Biochemist: The target is an oligogalacturonate lyase domain-containing protein from Enterobacterales: MTGSATVHGVANSDCTKLVGIEIAKSDWTPLNDWQIFHDFFHKGPHCRLLRVDLQTGESRRDPRRENWLGHPIYRPFDDNTVAFCHEGPHDLVDARMWMVNEDGSNVRKVKEHAEGESCTHEFWVPNGSALVYVSYLKGEQGRTVYSFNPDTGENRRGNENAGLFAPDE

The starting design is an 81-residue minibinder: MKTLAEKLREALLEALEDGGTFDDDDTYVSIHPDPDEVLVQFQLESHDDDDDDGEDYLAFLEFQFQDLDDFEAYLEKLEKR

Here is the predicted structure of the unmutated complex.
Amino acid sequence: MTGSATVHGVANSDCTKLVGIEIAKSDWTPLNDWQIFHDFFHKGPHCRLLRVDLQTGESRRDPRRENWLGHPIYRPFDDNTVAFCHEGPHDLVDARMWMVNEDGSNVRKVKEHAEGESCTHEFWVPNGSALVYVSYLKGEQGRTVYSFNPDTGENRRGNENAGLFAPDE
Amino acid sequence: MKTLAEKLREALLEALEDGGTFDDDDTYVSIHPDPDEVLVQFQLESHDDDDDDGEDYLAFLEFQFQDLDDFEAYLEKLEKR
Repeated sequence: MTGSATVHGVANSDCTKLVGIEIAKSDWTPLNDWQIFHDFFHKGPHCRLLRVDLQTGESRRDPRRENWLGHPIYRPFDDNTVAFCHEGPHDLVDARMWMVNEDGSNVRKVKEHAEGESCTHEFWVPNGSALVYVSYLKGEQGRTVYSFNPDTGENRRGNENAGLFAPDE
Repeated sequence: MKTLAEKLREALLEALEDGGTFDDDDTYVSIHPDPDEVLVQFQLESHDDDDDDGEDYLAFLEFQFQDLDDFEAYLEKLEKR
């Protein structure tokens, strides 16, 4: 490919597939208030991953869950790995980042949260070697960058000087 | 009956024609170009005839392109099978 593989998020690297989220209409409400956001999490809305093949026109759905799901992202250059999230108030979600295979099998956590831990800002390294995310602990000011290698299952603490983005002061 | 992929292609093309948004009774698309990326957001009614759970669904899809050239290349792929 002479161009860059520059589509982020829901499309695979060759832009032939999309992944998204379906939420049951009976559960959906605009999330414009903190109490509504909090209540939406606690209701356990019916959600599922949606997969669309742009070449064939076919759509497929993963099994429905009673969890608020979001942020599905194809791993660059590996159509068989999708990262996604269990959404909700950060202090109430006990494992936010997950992965699943293209056929809906092998649903697995990226990280089990420690007590008071929140994990956010996940993104794939452009070559697909790691999912990078930020961890913070309730009551502390610092943030820690981690990388998860989906091939080995290792979570490694990022080094700001050797990490996936330049250190900022 | 249109497939979801056909609905997405049509909604995207309508949004392009209408200045970056498309909104009708069951479909919403917005295209947000900014200096460093192009964001496309979809929200549309979605139904699978094989569903037996008695529910209708809203589909949410979102993807980003690095710039307009990449977005235009993607559109060319969508127009071919």

Where do they meet?

Structural biologist: The binder's fourth strand pairs with the target's backbone around Ile21 and Ile23. Its helices cover target Leu50, Val52 and Leu54, and an acidic loop faces target Arg48 and Arg64. All structures and binding changes here are computed, not measured. Each trial builds on the parent, the best design so far, and only improvements carry forward.

Biochemist: Binder Ala59, in that strand, grazes target Ile21, Glu22 and Leu50. Does binding go down after A59S?

Structural biologist: Yes, predicted binding goes down. Serine hydrogen-bonds to target Glu22, but binder Ser46 loses its own bond there, so the two may compete.

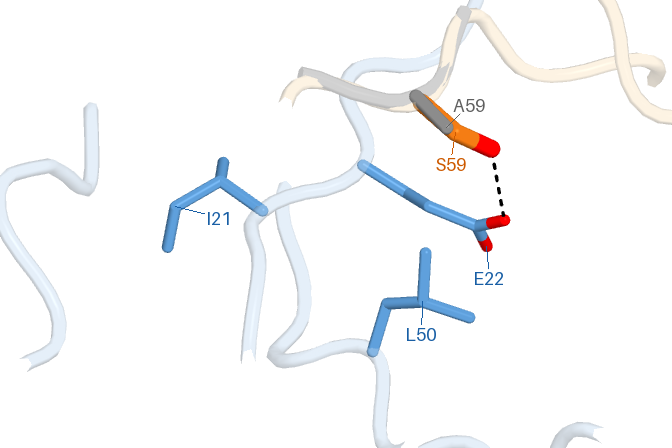
A59S, with the old side chain gray, the new one orange, and target Ile21, Glu22 and Leu50 blue. The close-ups each come from a single predicted structure, whose polar contacts are dashed; the text counts only contacts that most of the models share.

Biochemist: Binder Leu58 pairs backbones with target Ile23 and rests against Lys25 and Trp28. Tell me plainly whether L58Y helps or harms.

Structural biologist: Neither, really, in the prediction. Tyrosine keeps those contacts, so leucine's bulk apparently suffices.

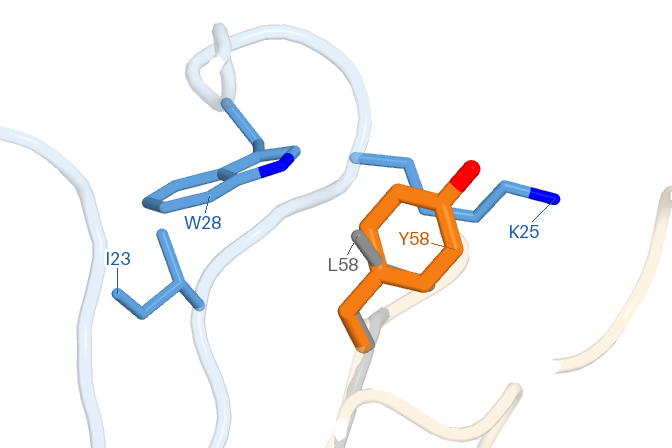
L58Y beside target Ile23, Lys25 and Trp28.

Biochemist: Binder Ala5, in the first helix, touches target Gly57. Is binding better with A5V?

Structural biologist: No, it is predicted to be about the same. Valine only brushes target Leu54, probably burying little extra surface.

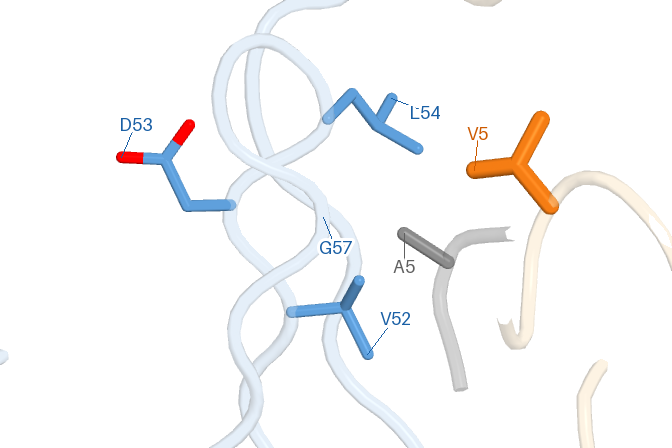
A5V near target Leu54 and Gly57.

Biochemist: Binder Glu45 forms a salt bridge with target Lys25, and binder Tyr57 lies across target Glu22, Ile23, Ala24 and Arg48, hydrogen-bonding to Arg64. Binder Glu62 and Gln64 pair backbones with target Val10 and His8. Rate E45I, Y57R, E62Q and Q64K together.

Structural biologist: Most likely neutral, as modelled. Isoleucine touches target Lys25, arginine sits near both target arginines, and both backbone pairings disappear. The contacts don't explain why this is tolerated.

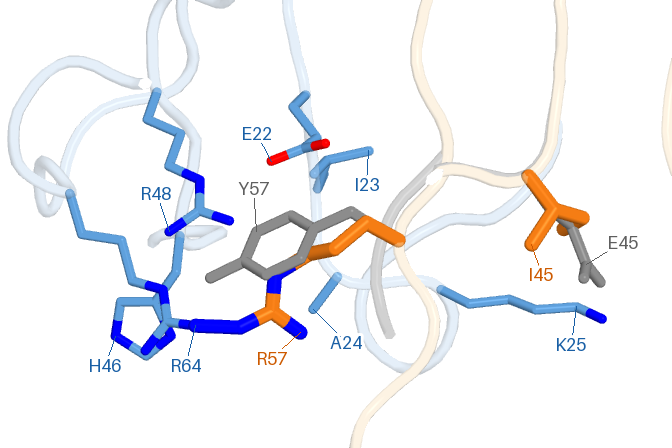
Y57R and E45I near target Glu22, Lys25, Arg48 and Arg64.

Biochemist: E45Y alone removes that bridge to target Lys25. Is it an improvement over the parent?

Structural biologist: No, it's predicted to be on par. Tyrosine leans against the lysine instead, suggesting the charge pair is dispensable.

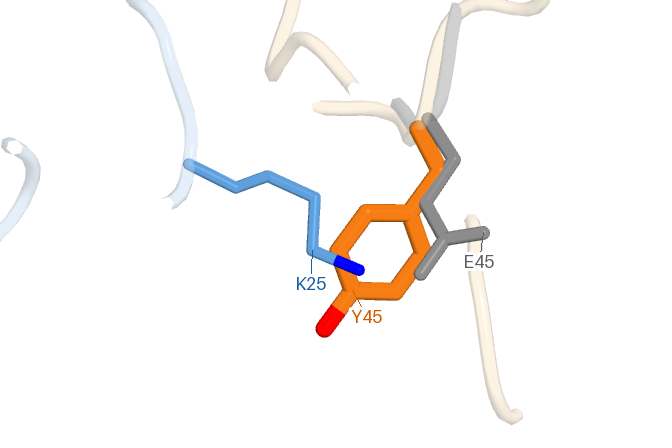
E45Y beside target Lys25.

Biochemist: Binder Leu61 touches target Leu18 and Gly20, and binder Leu78 touches target Leu54. What happens to affinity with L61I and L78M, plus Y57D and Q64F in the pairing strand?

Structural biologist: Predicted affinity falls sharply, and no reliable bound arrangement emerges. Aspartate near target Glu22 might be repelled, but no single replacement can be blamed.

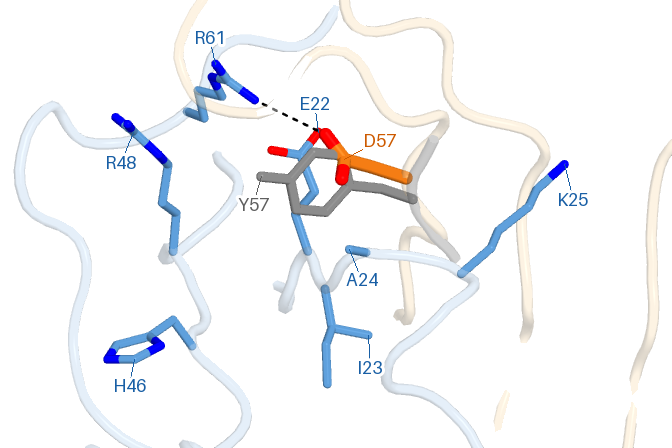
Y57D with target Glu22, Ala24 and Arg48.

Biochemist: Binder Leu8 touches target Val52, while binder Leu44 and Arg81 have no lasting contacts. Does binding go down with L8I, L44E and R81H, plus L61F over target Leu18 and Gly20?

Structural biologist: No, predicted binding goes up instead, and this becomes the parent. Phenylalanine spans target Leu18, Val19, Gly20, Leu50 and Val52. Isoleucine meets target Leu18, histidine skims Leu54 and Gln55, and glutamate finds no steady partner. The ring plausibly fills the hydrophobic patch better, though its contribution isn't isolated.

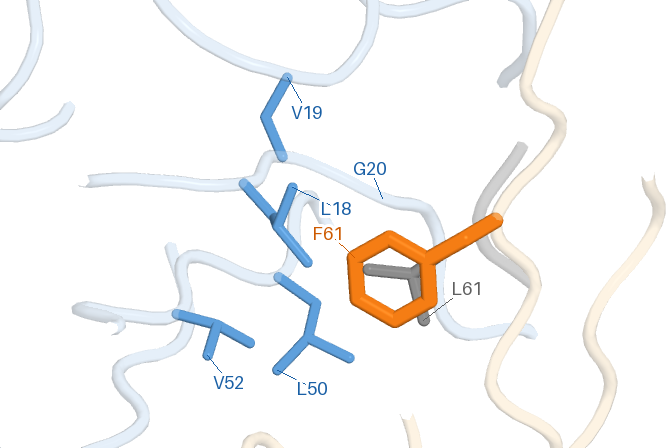
L61F among target Leu18, Val19, Gly20, Leu50 and Val52.

Biochemist: Binder Tyr74, in the second helix, sits against target Ala11 and Cys15. Does Y74F help or harm?

Structural biologist: It helps predicted binding and joins the parent. Phenylalanine keeps both contacts and adds target His8. Without a hydroxyl needing water or a partner, the ring may settle more easily.

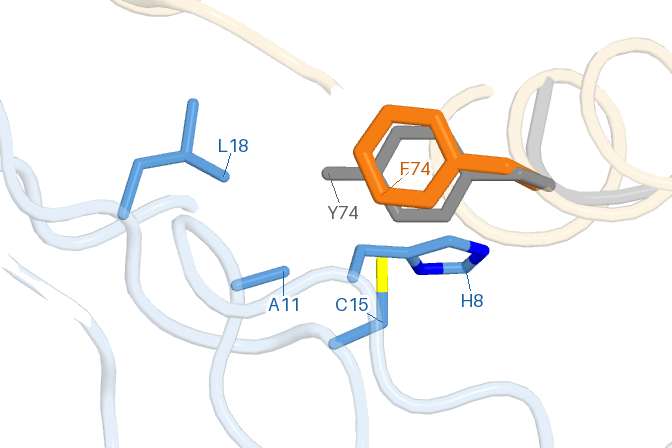
Y74F beside target His8, Ala11 and Cys15.

Biochemist: Binder Leu58 still rests on target Lys25 and Trp28. Does this parent bind better with L58Y?

Structural biologist: No, about the same, as computed. Tyrosine again reproduces leucine's contacts, apparently adding nothing useful.

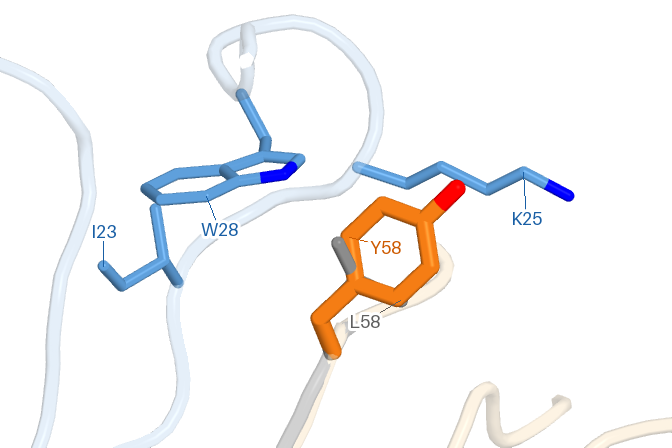
L58Y with target Ile23, Lys25 and Trp28.

Biochemist: Binder Asp56, in the loop, touches target Lys25 and pairs with its backbone. Rate D56E.

Structural biologist: Neutral is the expectation. Glutamate keeps those contacts and adds a salt bridge to the lysine, perhaps too exposed to water to matter.

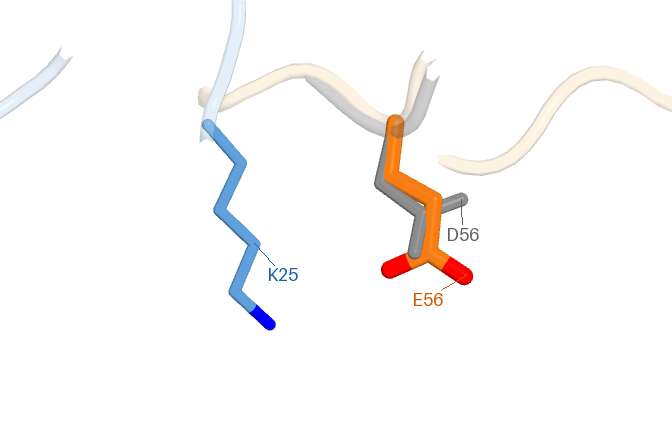
D56E beside target Lys25.

Biochemist: Binder Ala5 now touches target Leu54, binder Glu55 hydrogen-bonds to target Ser26, and binder Phe65 meets target His8. Do A5Y, E55I and F65T, with L58D beside target Trp28, improve on the parent?

Structural biologist: No, they're a large predicted step backward. Aspartate bridges to target Lys25 but abandons Trp28. Tyrosine touches target Leu54 and Gly57, isoleucine trades Ser26 for Ala24, His46 and Arg64, and threonine retains His8. Putting charge where leucine covered tryptophan may be costly, but the effects can't be separated.

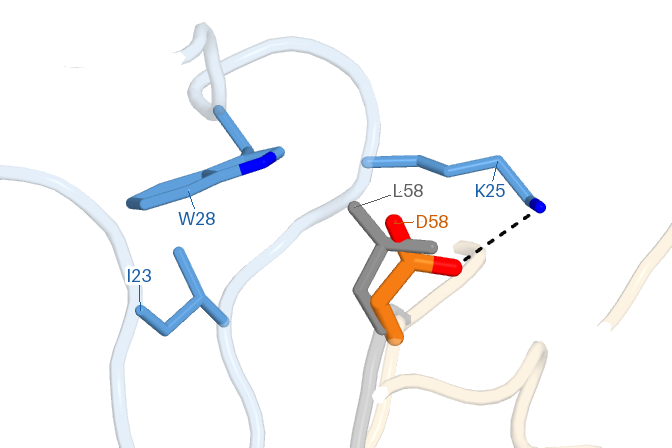
L58D beside target Ile23, Lys25 and Trp28.

Biochemist: Binder His81 now hydrogen-bonds to target Cys15's backbone and touches Thr16 and Leu54, while binder Asp70 grazes target His8. What happens to affinity with H81T and D70S, plus A5Y and L58Y?

Structural biologist: Computed affinity falls steeply. Threonine retains only target Leu54, serine brushes Ser4, and both tyrosines keep their predecessors' contacts. Since L58Y alone is neutral, suspicion falls on the lost histidine contacts or on A5Y, shared with the previous trial. Neither is isolated.

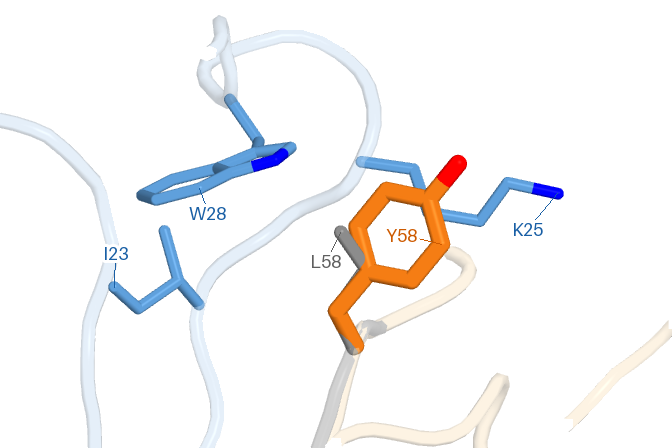
L58Y near target Ile23, Lys25 and Trp28.

Biochemist: Binder Phe60 pairs backbones with target Ile21 and covers Ile23 and Trp28, while binder Asp52 has no steady partner. Does binding go down with F60L and D52P, plus E45K and D56E beside target Lys25?

Structural biologist: No, it stays level in the prediction. Leucine keeps only the backbone bond, proline stays clear, glutamate preserves aspartate's contacts, and lysine faces a like charge. New hydrogen bonds from binder Ser46 and His47 may compensate.

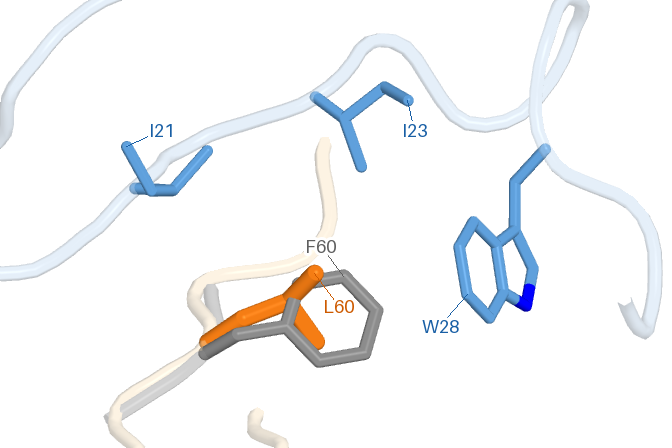
F60L near target Ile21, Ile23 and Trp28.

Biochemist: Is binding better with F60L alone, replacing the ring over target Ile23 and Trp28?

Structural biologist: No, modelled binding is about the same. Leucine keeps the backbone bond and contacts target Ile21 and Ile23, so reaching Trp28 from here seems optional.

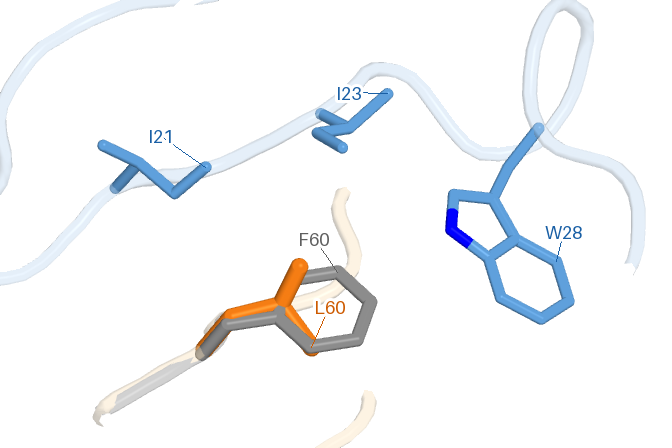
F60L beside target Ile21, Ile23 and Trp28.

Biochemist: Rate D56A, which removes the binder's carboxylate next to target Lys25.

Structural biologist: Most likely neutral, by prediction. Alanine still touches the lysine and pairs with its backbone. Together with D56E, that suggests charge matters little here.

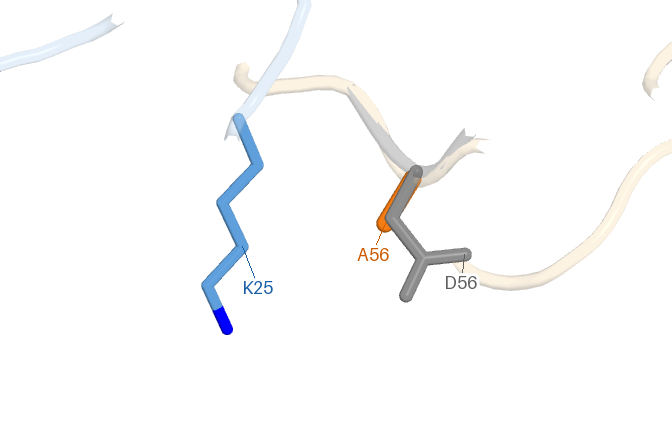
D56A beside target Lys25.

Biochemist: Binder Asp53 bridges to target Arg64. Is D53E an improvement when combined with A5P, F60A and F65Y, at positions facing target Leu54, Trp28 and His8 respectively?

Structural biologist: No, it's a predicted step backward. Glutamate and proline keep the old contacts, alanine retains only its backbone bond, and tyrosine leaves target His8. Binder Leu4 and Ile8 also shift their contacts. Proline may disturb that helix, or alanine may be too small, but the cause remains unresolved.

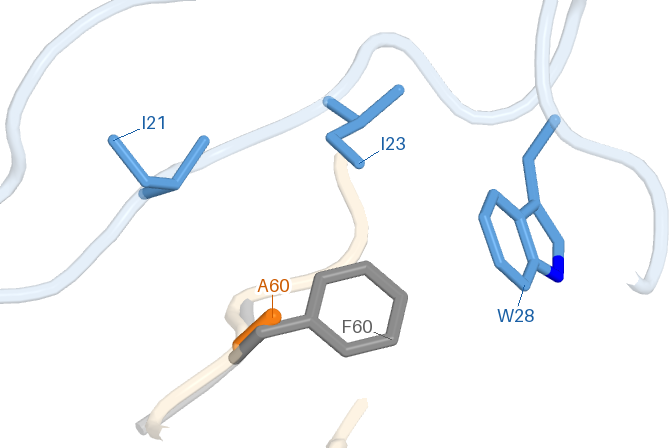
F60A beside target Ile21, Ile23 and Trp28.

Biochemist: Binder Leu78, in the second helix, leans on target Leu54. Does L78Y improve on the parent?

Structural biologist: No, it's computed to be on par. Tyrosine also reaches target Leu18, perhaps redundantly, since other binder residues already cover it.

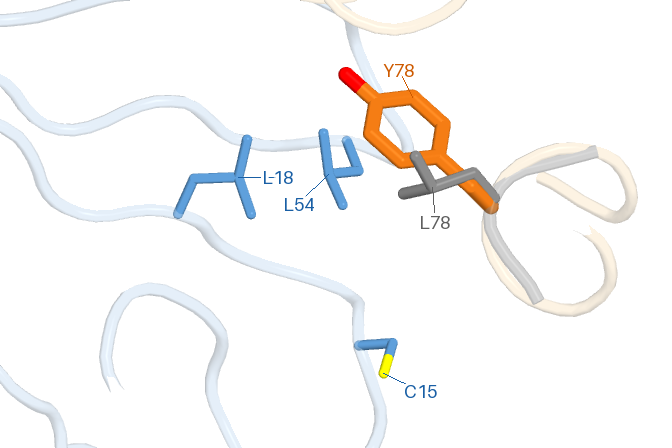
L78Y near target Cys15, Leu18 and Leu54.

Biochemist: Binder Phe63, in the fourth strand, covers target Val10 and Leu18. What happens to affinity with F63G?

Structural biologist: Predicted affinity falls. Glycine scarcely reaches target Val10. Removing the ring probably leaves a hydrophobic gap and loosens the strand.

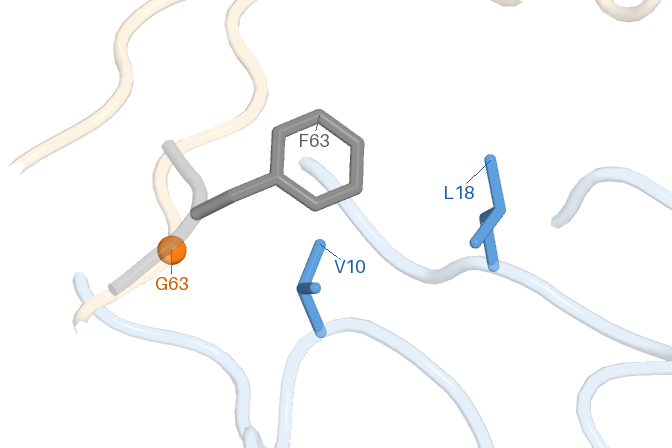
F63G beside target Val10 and Leu18.

Biochemist: Which design is best overall?

Structural biologist: The one carrying L8I, L44E, L61F, Y74F and R81H, predicted to bind far better than the start: MKTLAEKIREALLEALEDGGTFDDDDTYVSIHPDPDEVLVQFQEESHDDDDDDGEDYLAFFEFQFQDLDDFEAFLEKLEKH

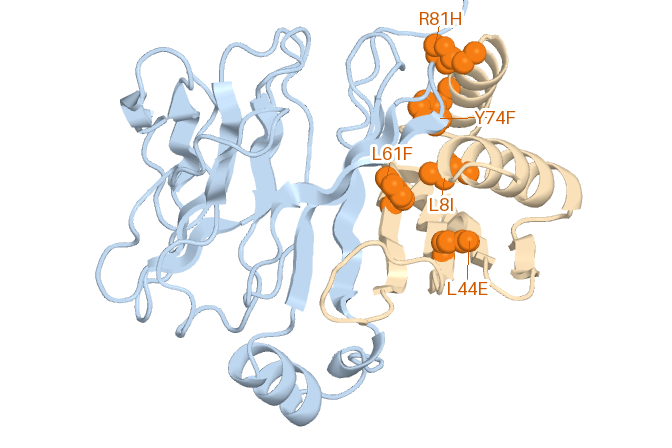
The final complex, with the target pale blue, the binder pale orange, and side chains differing from the start as orange spheres.

Biochemist: So what does this target want from a binder?

Structural biologist: The predictions favor a strand paired with target Ile21, Ile23 and Lys25, alongside broad hydrophobic coverage. Binder Phe63 over target Val10 and Leu18, and binder Phe74 against target His8, Ala11 and Cys15, have the clearest support. Binder Phe61, reaching target Leu50 and Val52, and binder His81 are supported only through combinations. Binder position 58 accepts leucine or tyrosine, and 60 accepts phenylalanine or leucine.

The acidic loop keeps its bridges to target Arg48 and Arg64, while changing charge at binder positions 45 and 56 makes little difference. The predictions argue against serine at binder position 59 and glycine at 63. Less certainly, they disfavor aspartate at 57 or 58, alanine at 60, and tyrosine or proline at 5.